# Reading the interface of a minibinder against 6-carboxy-5,6,7,8-tetrahydropterin synthase

The starting design is a 63-residue minibinder that lays its first strand alongside a strand of its target, 6-carboxy-5,6,7,8-tetrahydropterin synthase from an Armatimonadota bacterium. All structures and binding effects described here are computed, not measured.

Target (possibly one domain of the protein): MYEIAIEDTFDAAHCLRDYEGSCSNLHGHTYRVRAAFRFRSLADSGLAFDFKKAKDLLKSILDHLDHKYINELSEFSIQNPSAENIARHIFDRIKDQVEQVYSVSVWETPTSCATYFEED

Starting binder: RRRLMPDGGEYDPEYPLVIIIIDENGKRYEFRVPDDNLTAEELVELMKEAEEEAKRIQEEENQ

Modelled complex:
């Protein structure tokens, strides 16, 4: 099993609705994002997968979030923009165009990571 | 010329590509790669190098 990941970052602010305590206040983060893709063989990784396309897609998705108050985006008008929900949002946008995506990981701090993944 | 770097756990804008080799026991070996707009052929070459390096690390750990 082979896995390849592409990482990028974006800067954004959010608050978590319906939470009590400090997490409900406005927070700014530099989010680190890892999009991971899986392949059964090296031939599949080299012939069927365009990493430049995947890199450009990730950048485009993150540019939409970058320098934003994420709560104001329509994608987060109902769901809270938690790291988990941000990871799923990014995953879904990649999956629509790149079947091989396995997981998306989002760090709000160097040690705080949420990962969304799908098997199958 | 190209170097596989062990993953240091932090984002590095010079090395945004990560190659992960997963062994038969599910253990992960992670290597960072420079973002040089790699061709598919260059990527396959680097993946072969990563696989060889993961095997070397695995052998050292089994001693």
């Amino acid at each position: 099993m082979y896995e390849i990941a592409i990482e990028d970052t974006f800067d954004a602010a959010h608050c978590l609705r319906d939470y009590e305590g400090s997490c409900s206040n406005l927070h700014g983060h530099t989010y680190r994002v890892r999009a991971a893709f899986r392949f059964r063989s090296l031939a599949d990784s080299g012939l069927a997968f365009d990493f430049k396309k995947a890199k450009d897609l990730l950048k485009s998705i993150l540019d939409h979030l970058d320098h934003k108050y994420i709560n104001e985006l329509s994608e987060f008008s109902i769901q809270n923009p938690s790291a988990e929900n941000i990871a799923r949002h990014i995953f879904d946008r990649i999956k629509d165009q790149v079947e091989q995506v396995y997981s998306v990981s989002v760090w709000e701090t160097p040690t705080s990571c949420a990962t969304y993944f799908e098997e199958d | 010329r190209r170097r596989l770097m062990p993953d240091g756990g932090e984002y590095d804008p010079e090395y945004p590509l990560v190659i992960i080799i997963i062994d038969e026991n599910g253990k992960r070996y992670e290597f960072r790669v420079p973002d040089d707009n790699l061709t598919a052929e260059e990527l396959v070459e680097l993946m072969k190098e990563a696989e060889e390096e993961a095997k070397r690390i695995q052998e050292e750990e089994n001693q």

The backbones of binder Pro16, Val18 and Ile20 hydrogen-bond to those of target Glu7, Ala5 and Glu3, respectively. The binder's helix covers a hydrophobic patch around target Tyr2, Ile4 and Leu42, while its second strand and loops supply salt bridges.

Each round applies swaps to the reference, the best design so far, and is compared with it. Swapped residues always belong to the binder.

## 1. Val18→Glu + Glu51→Tyr

Val18 pairs with target Ala5, and Glu51 lies against target Tyr2 and hydrogen-bonds to it. The result is predicted to bind worse. Glu18 gains a salt bridge to target Arg34 but sits near the like-charged target Glu7, and binder Asp7 loses its own bridge to Arg34. Tyr51 gives up the hydrogen bond, so either swap could be responsible.

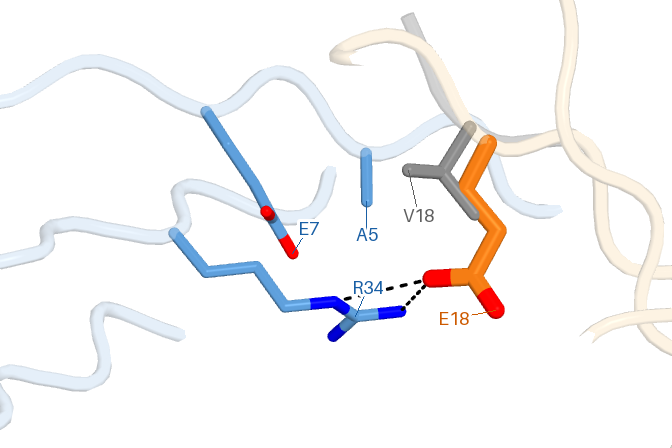
Val18→Glu near target Ala5, Glu7 and Arg34, with the old side chain gray, the new one orange and target residues blue. In every panel, a dashed line is a polar contact in that particular model; the text counts only contacts that most of the models share.

## 2. Pro16→Asp

Pro16 makes a backbone hydrogen bond with target Glu7. The swap is predicted to be neutral. Asp16 keeps that bond and adds a salt bridge to target Lys55, but contacts with target Tyr2 and Ser45 slip, perhaps cancelling the gain.

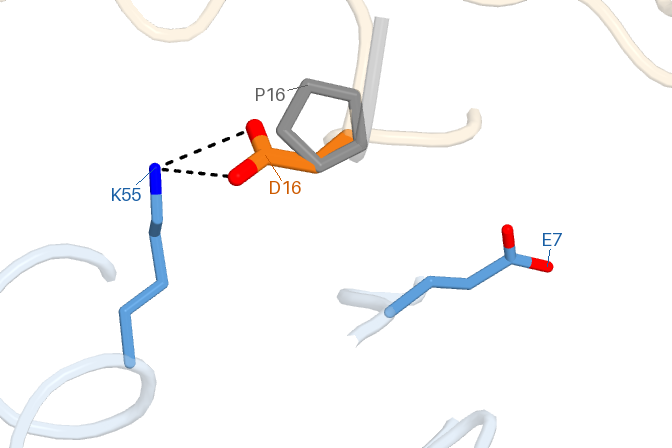
Pro16→Asp with target Glu7 and Lys55.

## 3. Tyr11→Met + Glu51→Thr

Tyr11 spreads over target Glu7, Asp8, Thr9 and Arg32, while Glu51 bonds to target Tyr2. These swaps are predicted to be deleterious. Met11 reaches the same neighbors, but Thr51 only grazes Tyr2. Losing the aromatic ring or the longer side chain at 51 could explain the decline.

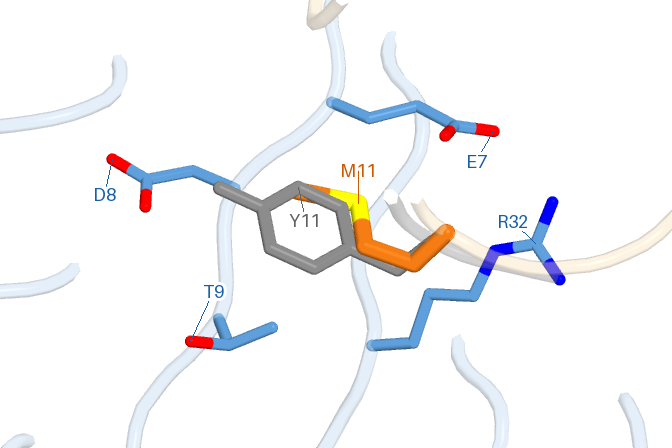
Tyr11→Met beside target Glu7, Asp8, Thr9 and Arg32.

## 4. Asp7→Phe + Ile20→Thr

Asp7 forms a salt bridge with target Arg34. Ile20 pairs with target Glu3 and rests against it and Ile4. This variant is predicted to bind worse. Phe7 finds no lasting partner, and both Thr20 and binder Leu17 lose touch with Ile4. An unpartnered hydrophobic ring may be costly, though neither swap is isolated.

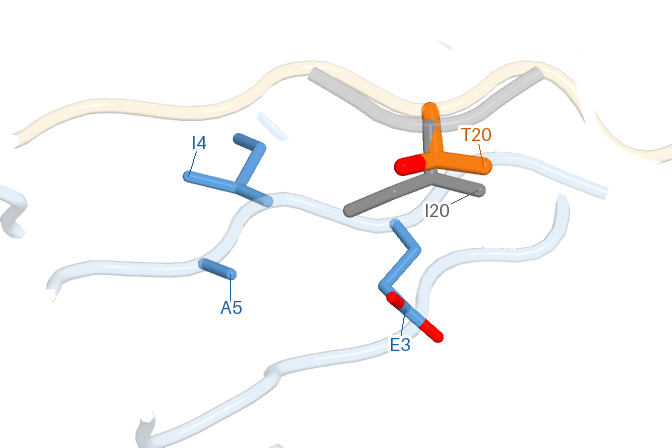
Ile20→Thr alongside target Glu3, Ile4 and Ala5.

## 5. Ile19→Val + Ile20→Arg + Arg28→His

Ile19 only brushes target Glu3, Ile20 contacts Glu3 and Ile4, and Arg28 makes a salt bridge to Glu3. The combination is predicted to be deleterious. Val19 remains marginal and His28 loses the bridge. Arg20 takes it over but leaves Ile4 and sits near target Arg34 and Arg38, where repulsion may offset the attraction.

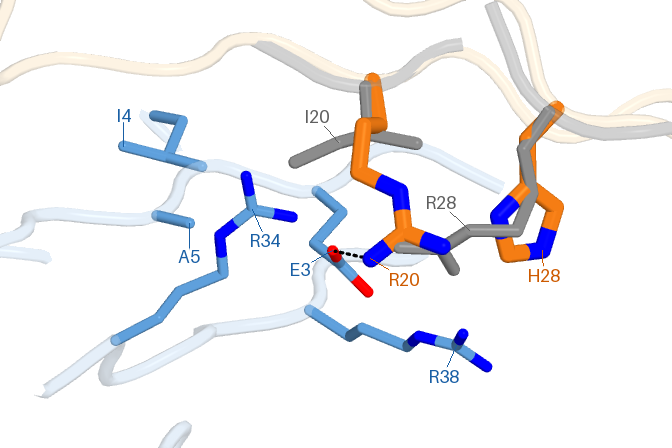
Ile20→Arg + Arg28→His with target Glu3, Ile4, Ala5, Arg34 and Arg38.

## 6. Glu10→Lys

Glu10 sits in a loop, just within reach of target Arg32. Reversing its charge is predicted to be neutral. Lys10 is equally peripheral, suggesting that charge here matters little.

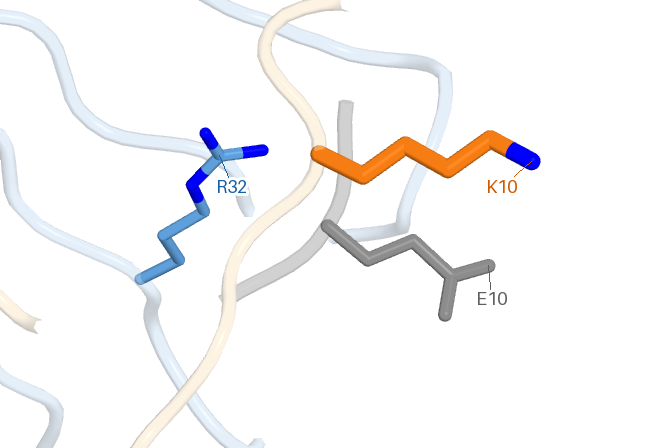
Glu10→Lys near target Arg32.

## 7. Ile22→Ala + Asn37→Ser

Ile22 leans on target Met1, whereas Asn37 lies in a loop clear of the target. Predicted binding is about unchanged. Neither new residue holds a contact, which suggests that isoleucine's touch on Met1 contributes little.

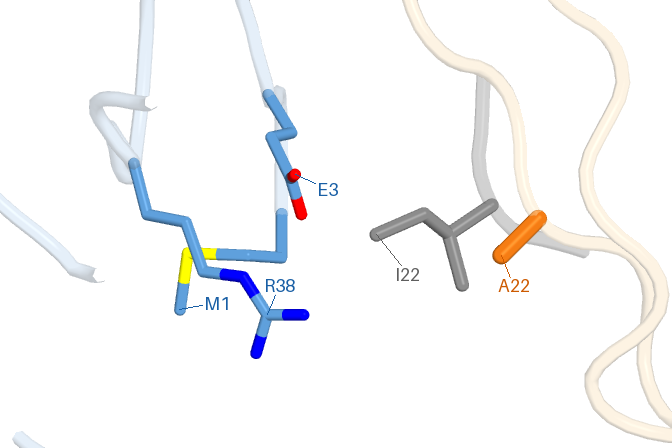
Ile22→Ala near target Met1, Glu3 and Arg38.

## 8. Arg28→Gln + Leu43→Phe + Lys48→Leu

Arg28 bridges to target Glu3. On the helix, Leu43 meets target Ile4 and Lys48 meets target Leu42. The variant is predicted to bind worse. Phe43 and Leu48 keep those partners, but Gln28 loses the bridge, and binder Ile20 and Met47 each shed a contact. The missing charge pair or crowding by the phenylalanine could be the cause.

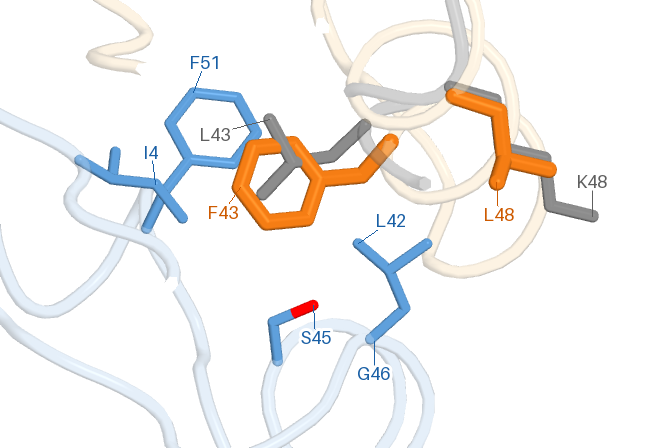
Leu43→Phe + Lys48→Leu facing target Ile4, Leu42, Ser45, Gly46 and Phe51.

## 9. Ile19→Arg + Arg32→Tyr + Val44→Pro

Ile19 skims target Glu3, binder Arg32 forms a salt bridge with target Glu7, and Val44 lightly touches target Leu42, Ser45 and Gly46. The set is predicted to be strongly deleterious. The binder can no longer be placed reliably, so its new contacts are unknown. Proline disrupts a helix's backbone hydrogen bonding, making Pro44 a plausible suspect, but the other swaps may contribute.

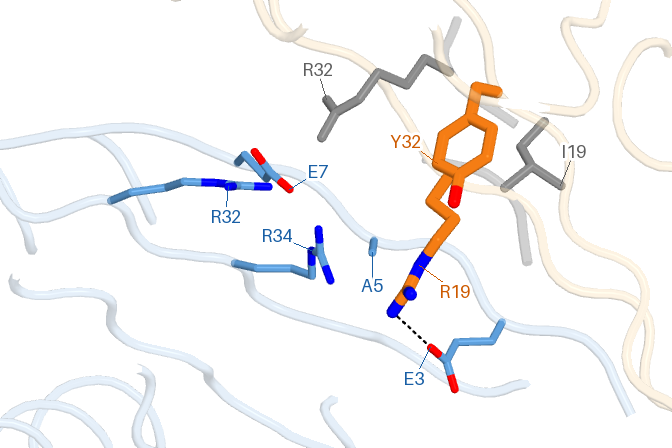
Arg32→Tyr + Ile19→Arg with target Glu3, Ala5, Glu7, Arg32 and Arg34.

## 10. Val18→Ile + Ile22→Phe

Val18 holds target Ala5 through its backbone, and Ile22 rests on target Met1. The pair is predicted to be beneficial and becomes the reference. Ile18 keeps the backbone bond and adds side-chain contact with target Ala5 and Glu7, while Phe22 settles against target Glu3. Both residues suit a strand, and their extra bulk probably covers more of the target, though the credit cannot be divided.

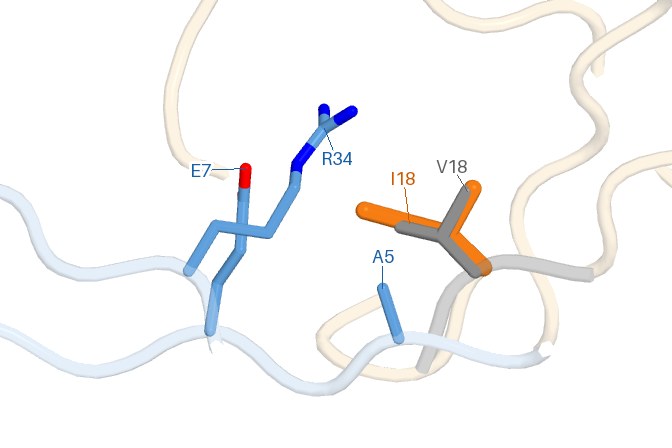
Val18→Ile beside target Ala5, Glu7 and Arg34.

## 11. Ala40→Asn

Ala40, on the helix, sits against target Gly46. The swap is predicted to be neutral and is not kept. Asn40 hovers near target Gly46, Phe49 and Asp50 without forming hydrogen bonds, so its amide apparently adds little here.

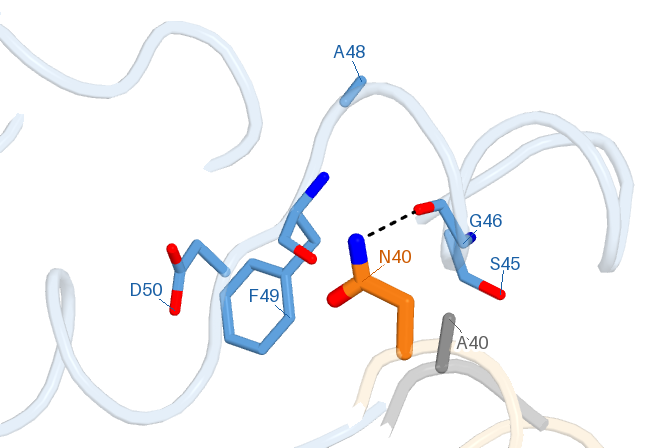
Ala40→Asn near target Ser45, Gly46, Ala48, Phe49 and Asp50.

## 12. Leu17→Phe + Thr39→Val + Glu51→Met

In the current reference, Leu17 touches target Ile4 and Phe51, while Thr39 and Glu51 only graze target Ala48 and Tyr2, respectively. The overall effect is predicted to be neutral. Phe17 keeps Phe51 and exchanges Ile4 for target Ile6 and Lys55, apparently an even trade. Val39 stays clear of the target and Met51 remains marginal.

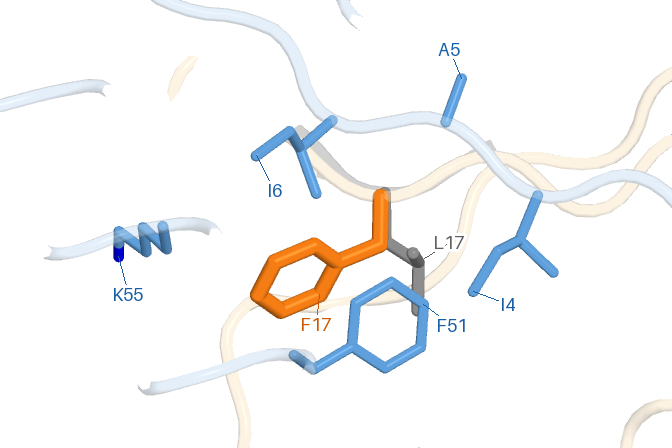
Leu17→Phe among target Ile4, Ala5, Ile6, Phe51 and Lys55.

## 13. Glu10→Gly + Phe22→Ile + Arg32→Ser

Glu10 brushes target Arg32, Phe22 lies on target Glu3, and binder Arg32 bridges to target Glu7. This design is predicted to bind worse. Gly10 and Ile22 make only glancing contact, and Ser32 loses the bridge. The missing ring, the missing charge and a more flexible loop are all possible reasons.

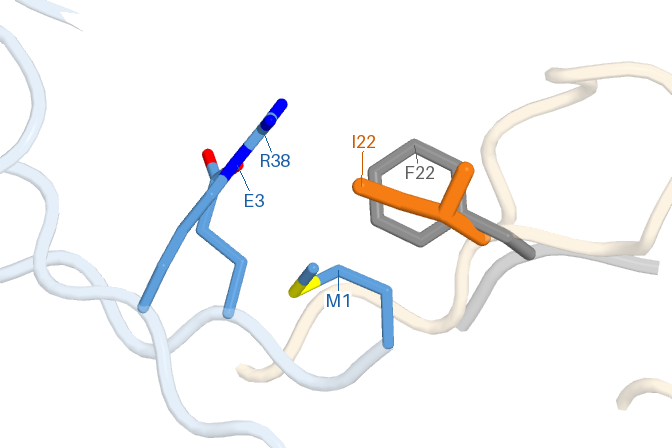
Phe22→Ile with target Met1, Glu3 and Arg38.

## 14. Leu17→Ile

Leu17 contacts target Ile4 and Phe51 from the first strand. This single swap is predicted to be beneficial and is carried forward. Ile17 retains only Phe51, so the contacts do not explain the gain. Isoleucine branches next to the backbone and favors strand geometry, which may steady the pairing.

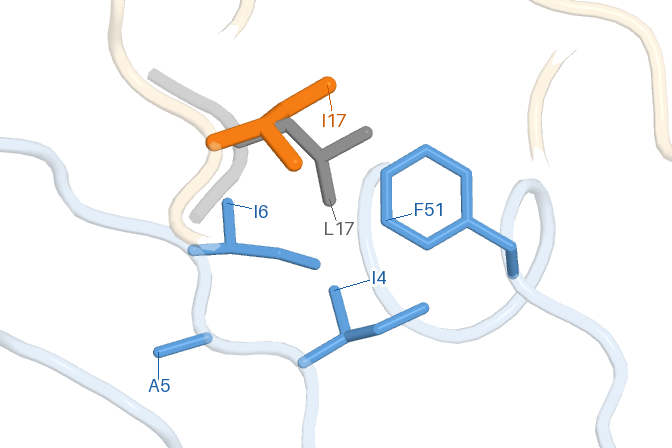
Leu17→Ile beside target Ile4, Ala5, Ile6 and Phe51.

## 15. Asp7→Asn + Ile20→Thr + Ala40→Asn

Asp7 bridges to target Arg34, Ile20 contacts target Glu3 and Ile4, and Ala40 now has no lasting partner. The variant is predicted to bind better and becomes the reference.

Asn7 gives up the bridge, and Thr20 keeps only the backbone bond to Glu3. Asn40, however, hydrogen-bonds to target Asp50 and to the backbone of target Phe51 and Lys52, a good use of an amide that both donates and accepts. Binder Phe22 also gains a backbone bond to target Met1.

These bonds may drive the gain, but Asn40 alone was neutral in round 11, and Thr20 was part of an unfavorable pair in round 4. Their value seems to depend on the surrounding residues.

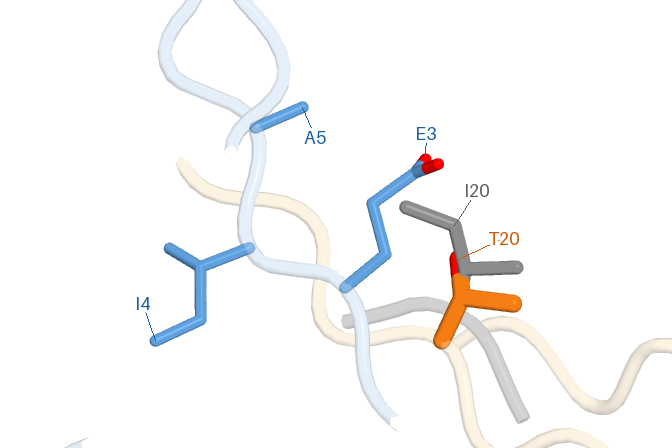
Ile20→Thr next to target Glu3, Ile4 and Ala5.

## 16. Glu51→Asp + Glu53→Lys + Gln58→Lys

Glu51 hydrogen-bonds to target Tyr2, while Glu53 and Gln58 are helix residues away from the interface. The changes are predicted to be neutral. Asp51 loses the bond but touches both Tyr2 and target Leu42, which may compensate. Neither lysine engages the target.

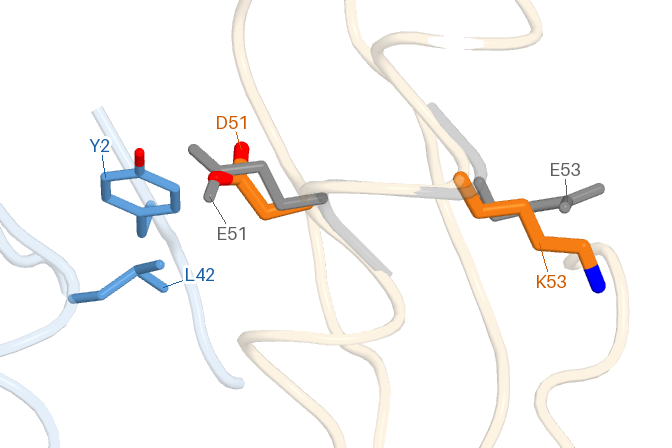
Glu51→Asp + Glu53→Lys with target Tyr2 and Leu42.

## 17. Glu10→Gln + Asp12→Tyr + Phe22→Met

Glu10 grazes target Arg32, Asp12 has no regular partner, and Phe22 covers target Met1, Tyr2 and Glu3. Together the swaps are predicted to be deleterious. Gln10 and Tyr12 stay off the target, and Met22 trades Glu3 for target Arg38. Binder Gly9 loses its backbone hydrogen bond to target Arg32, so a disturbed loop may matter as much as the lost ring.

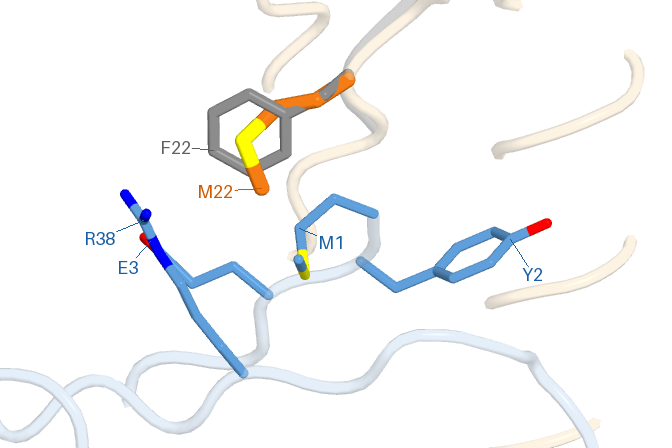
Phe22→Met with target Met1, Tyr2, Glu3 and Arg38.

## 18. Glu10→Pro + Pro16→Leu

Glu10 is at the fringe of target Arg32, and Pro16 bonds to the backbone of target Glu7. This variant is predicted to bind far worse. Leu16 keeps its bond, Pro10 makes no lasting contact, and Gly9 again lets go of Arg32. That loss hardly explains so large a drop. Both positions tolerated other swaps, so moving a proline may reshape the loop.

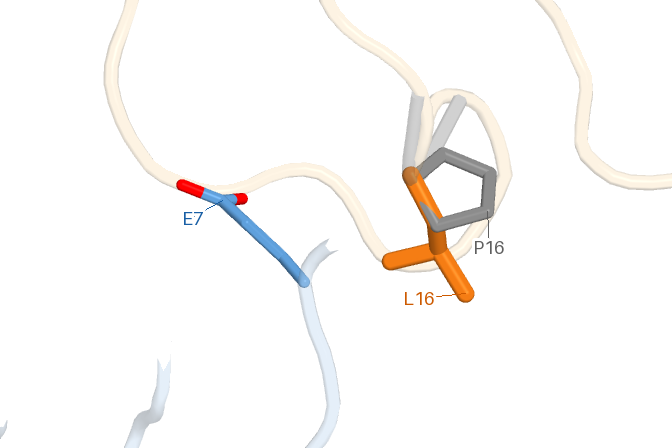
Pro16→Leu beside target Glu7.

## 19. Glu51→Asp + Glu53→Lys

Glu51 bonds to target Tyr2, and Glu53 lies outside the interface. The pair is predicted to be neutral. As in round 16, Asp51 exchanges the hydrogen bond for contact with target Leu42 and Lys53 finds no partner, suggesting that this bond is replaceable.

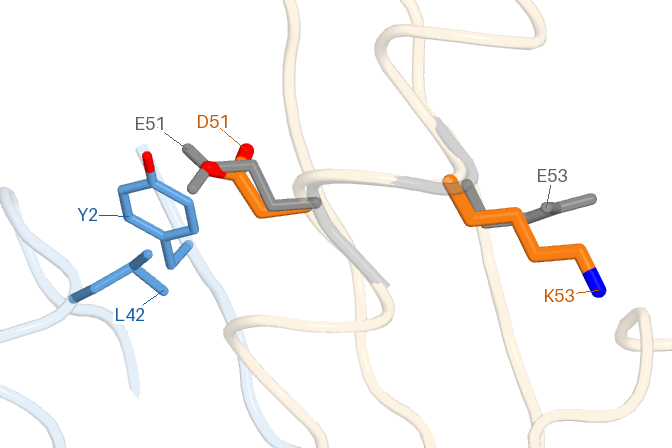
Glu51→Asp + Glu53→Lys near target Tyr2 and Leu42.

## What the target wants from a binder

The best design comes from round 15 and carries Asp7→Asn + Leu17→Ile + Val18→Ile + Ile20→Thr + Ile22→Phe + Ala40→Asn. It is predicted to bind far better than the start, with a confidently modelled interface.

Final binder: RRRLMPNGGEYDPEYPIIITIFDENGKRYEFRVPDDNLTNEELVELMKEAEEEAKRIQEEENQ

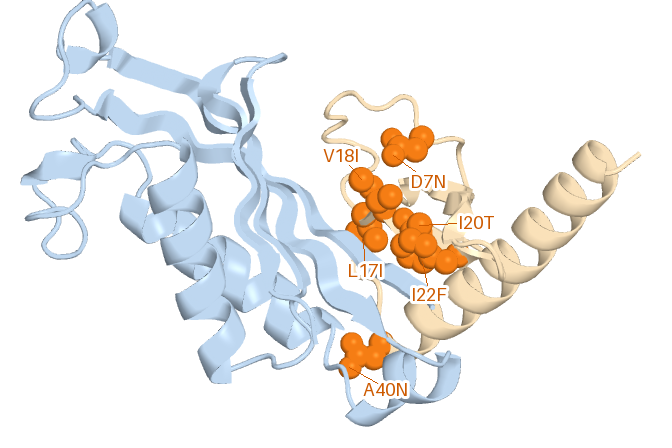
The final complex, with the target pale blue, the binder pale orange and side chains that differ from the start as orange spheres.

The predictions favor a strand that pairs with target Met1, Glu3, Ala5 and Glu7 through binder positions 22, 20, 18 and 16. Its preferred side chains are isoleucine at 17 against target Phe51, isoleucine at 18 and phenylalanine at 22, with threonine acceptable at 20 in this setting. Only the swap at 17 shows a benefit in isolation.

On the helix, the favored design has hydrophobic Leu43 and Met47 over the patch around target Ile4, and an amide at 40 that can reach target residues 50 to 52. Position 51, facing target Tyr2, accepts glutamate or aspartate. Binder Arg28, Arg32 and Asp35 pair with target Glu3, Glu7 and Lys55, while binder Gly9 and Tyr11 hold the loop against target Arg32.

The predictions disfavor combinations that remove binder Arg28 or Arg32, put charges at 18 or 20, or introduce proline at 10 or 44. These warnings all come from grouped swaps, so the share of each change remains uncertain.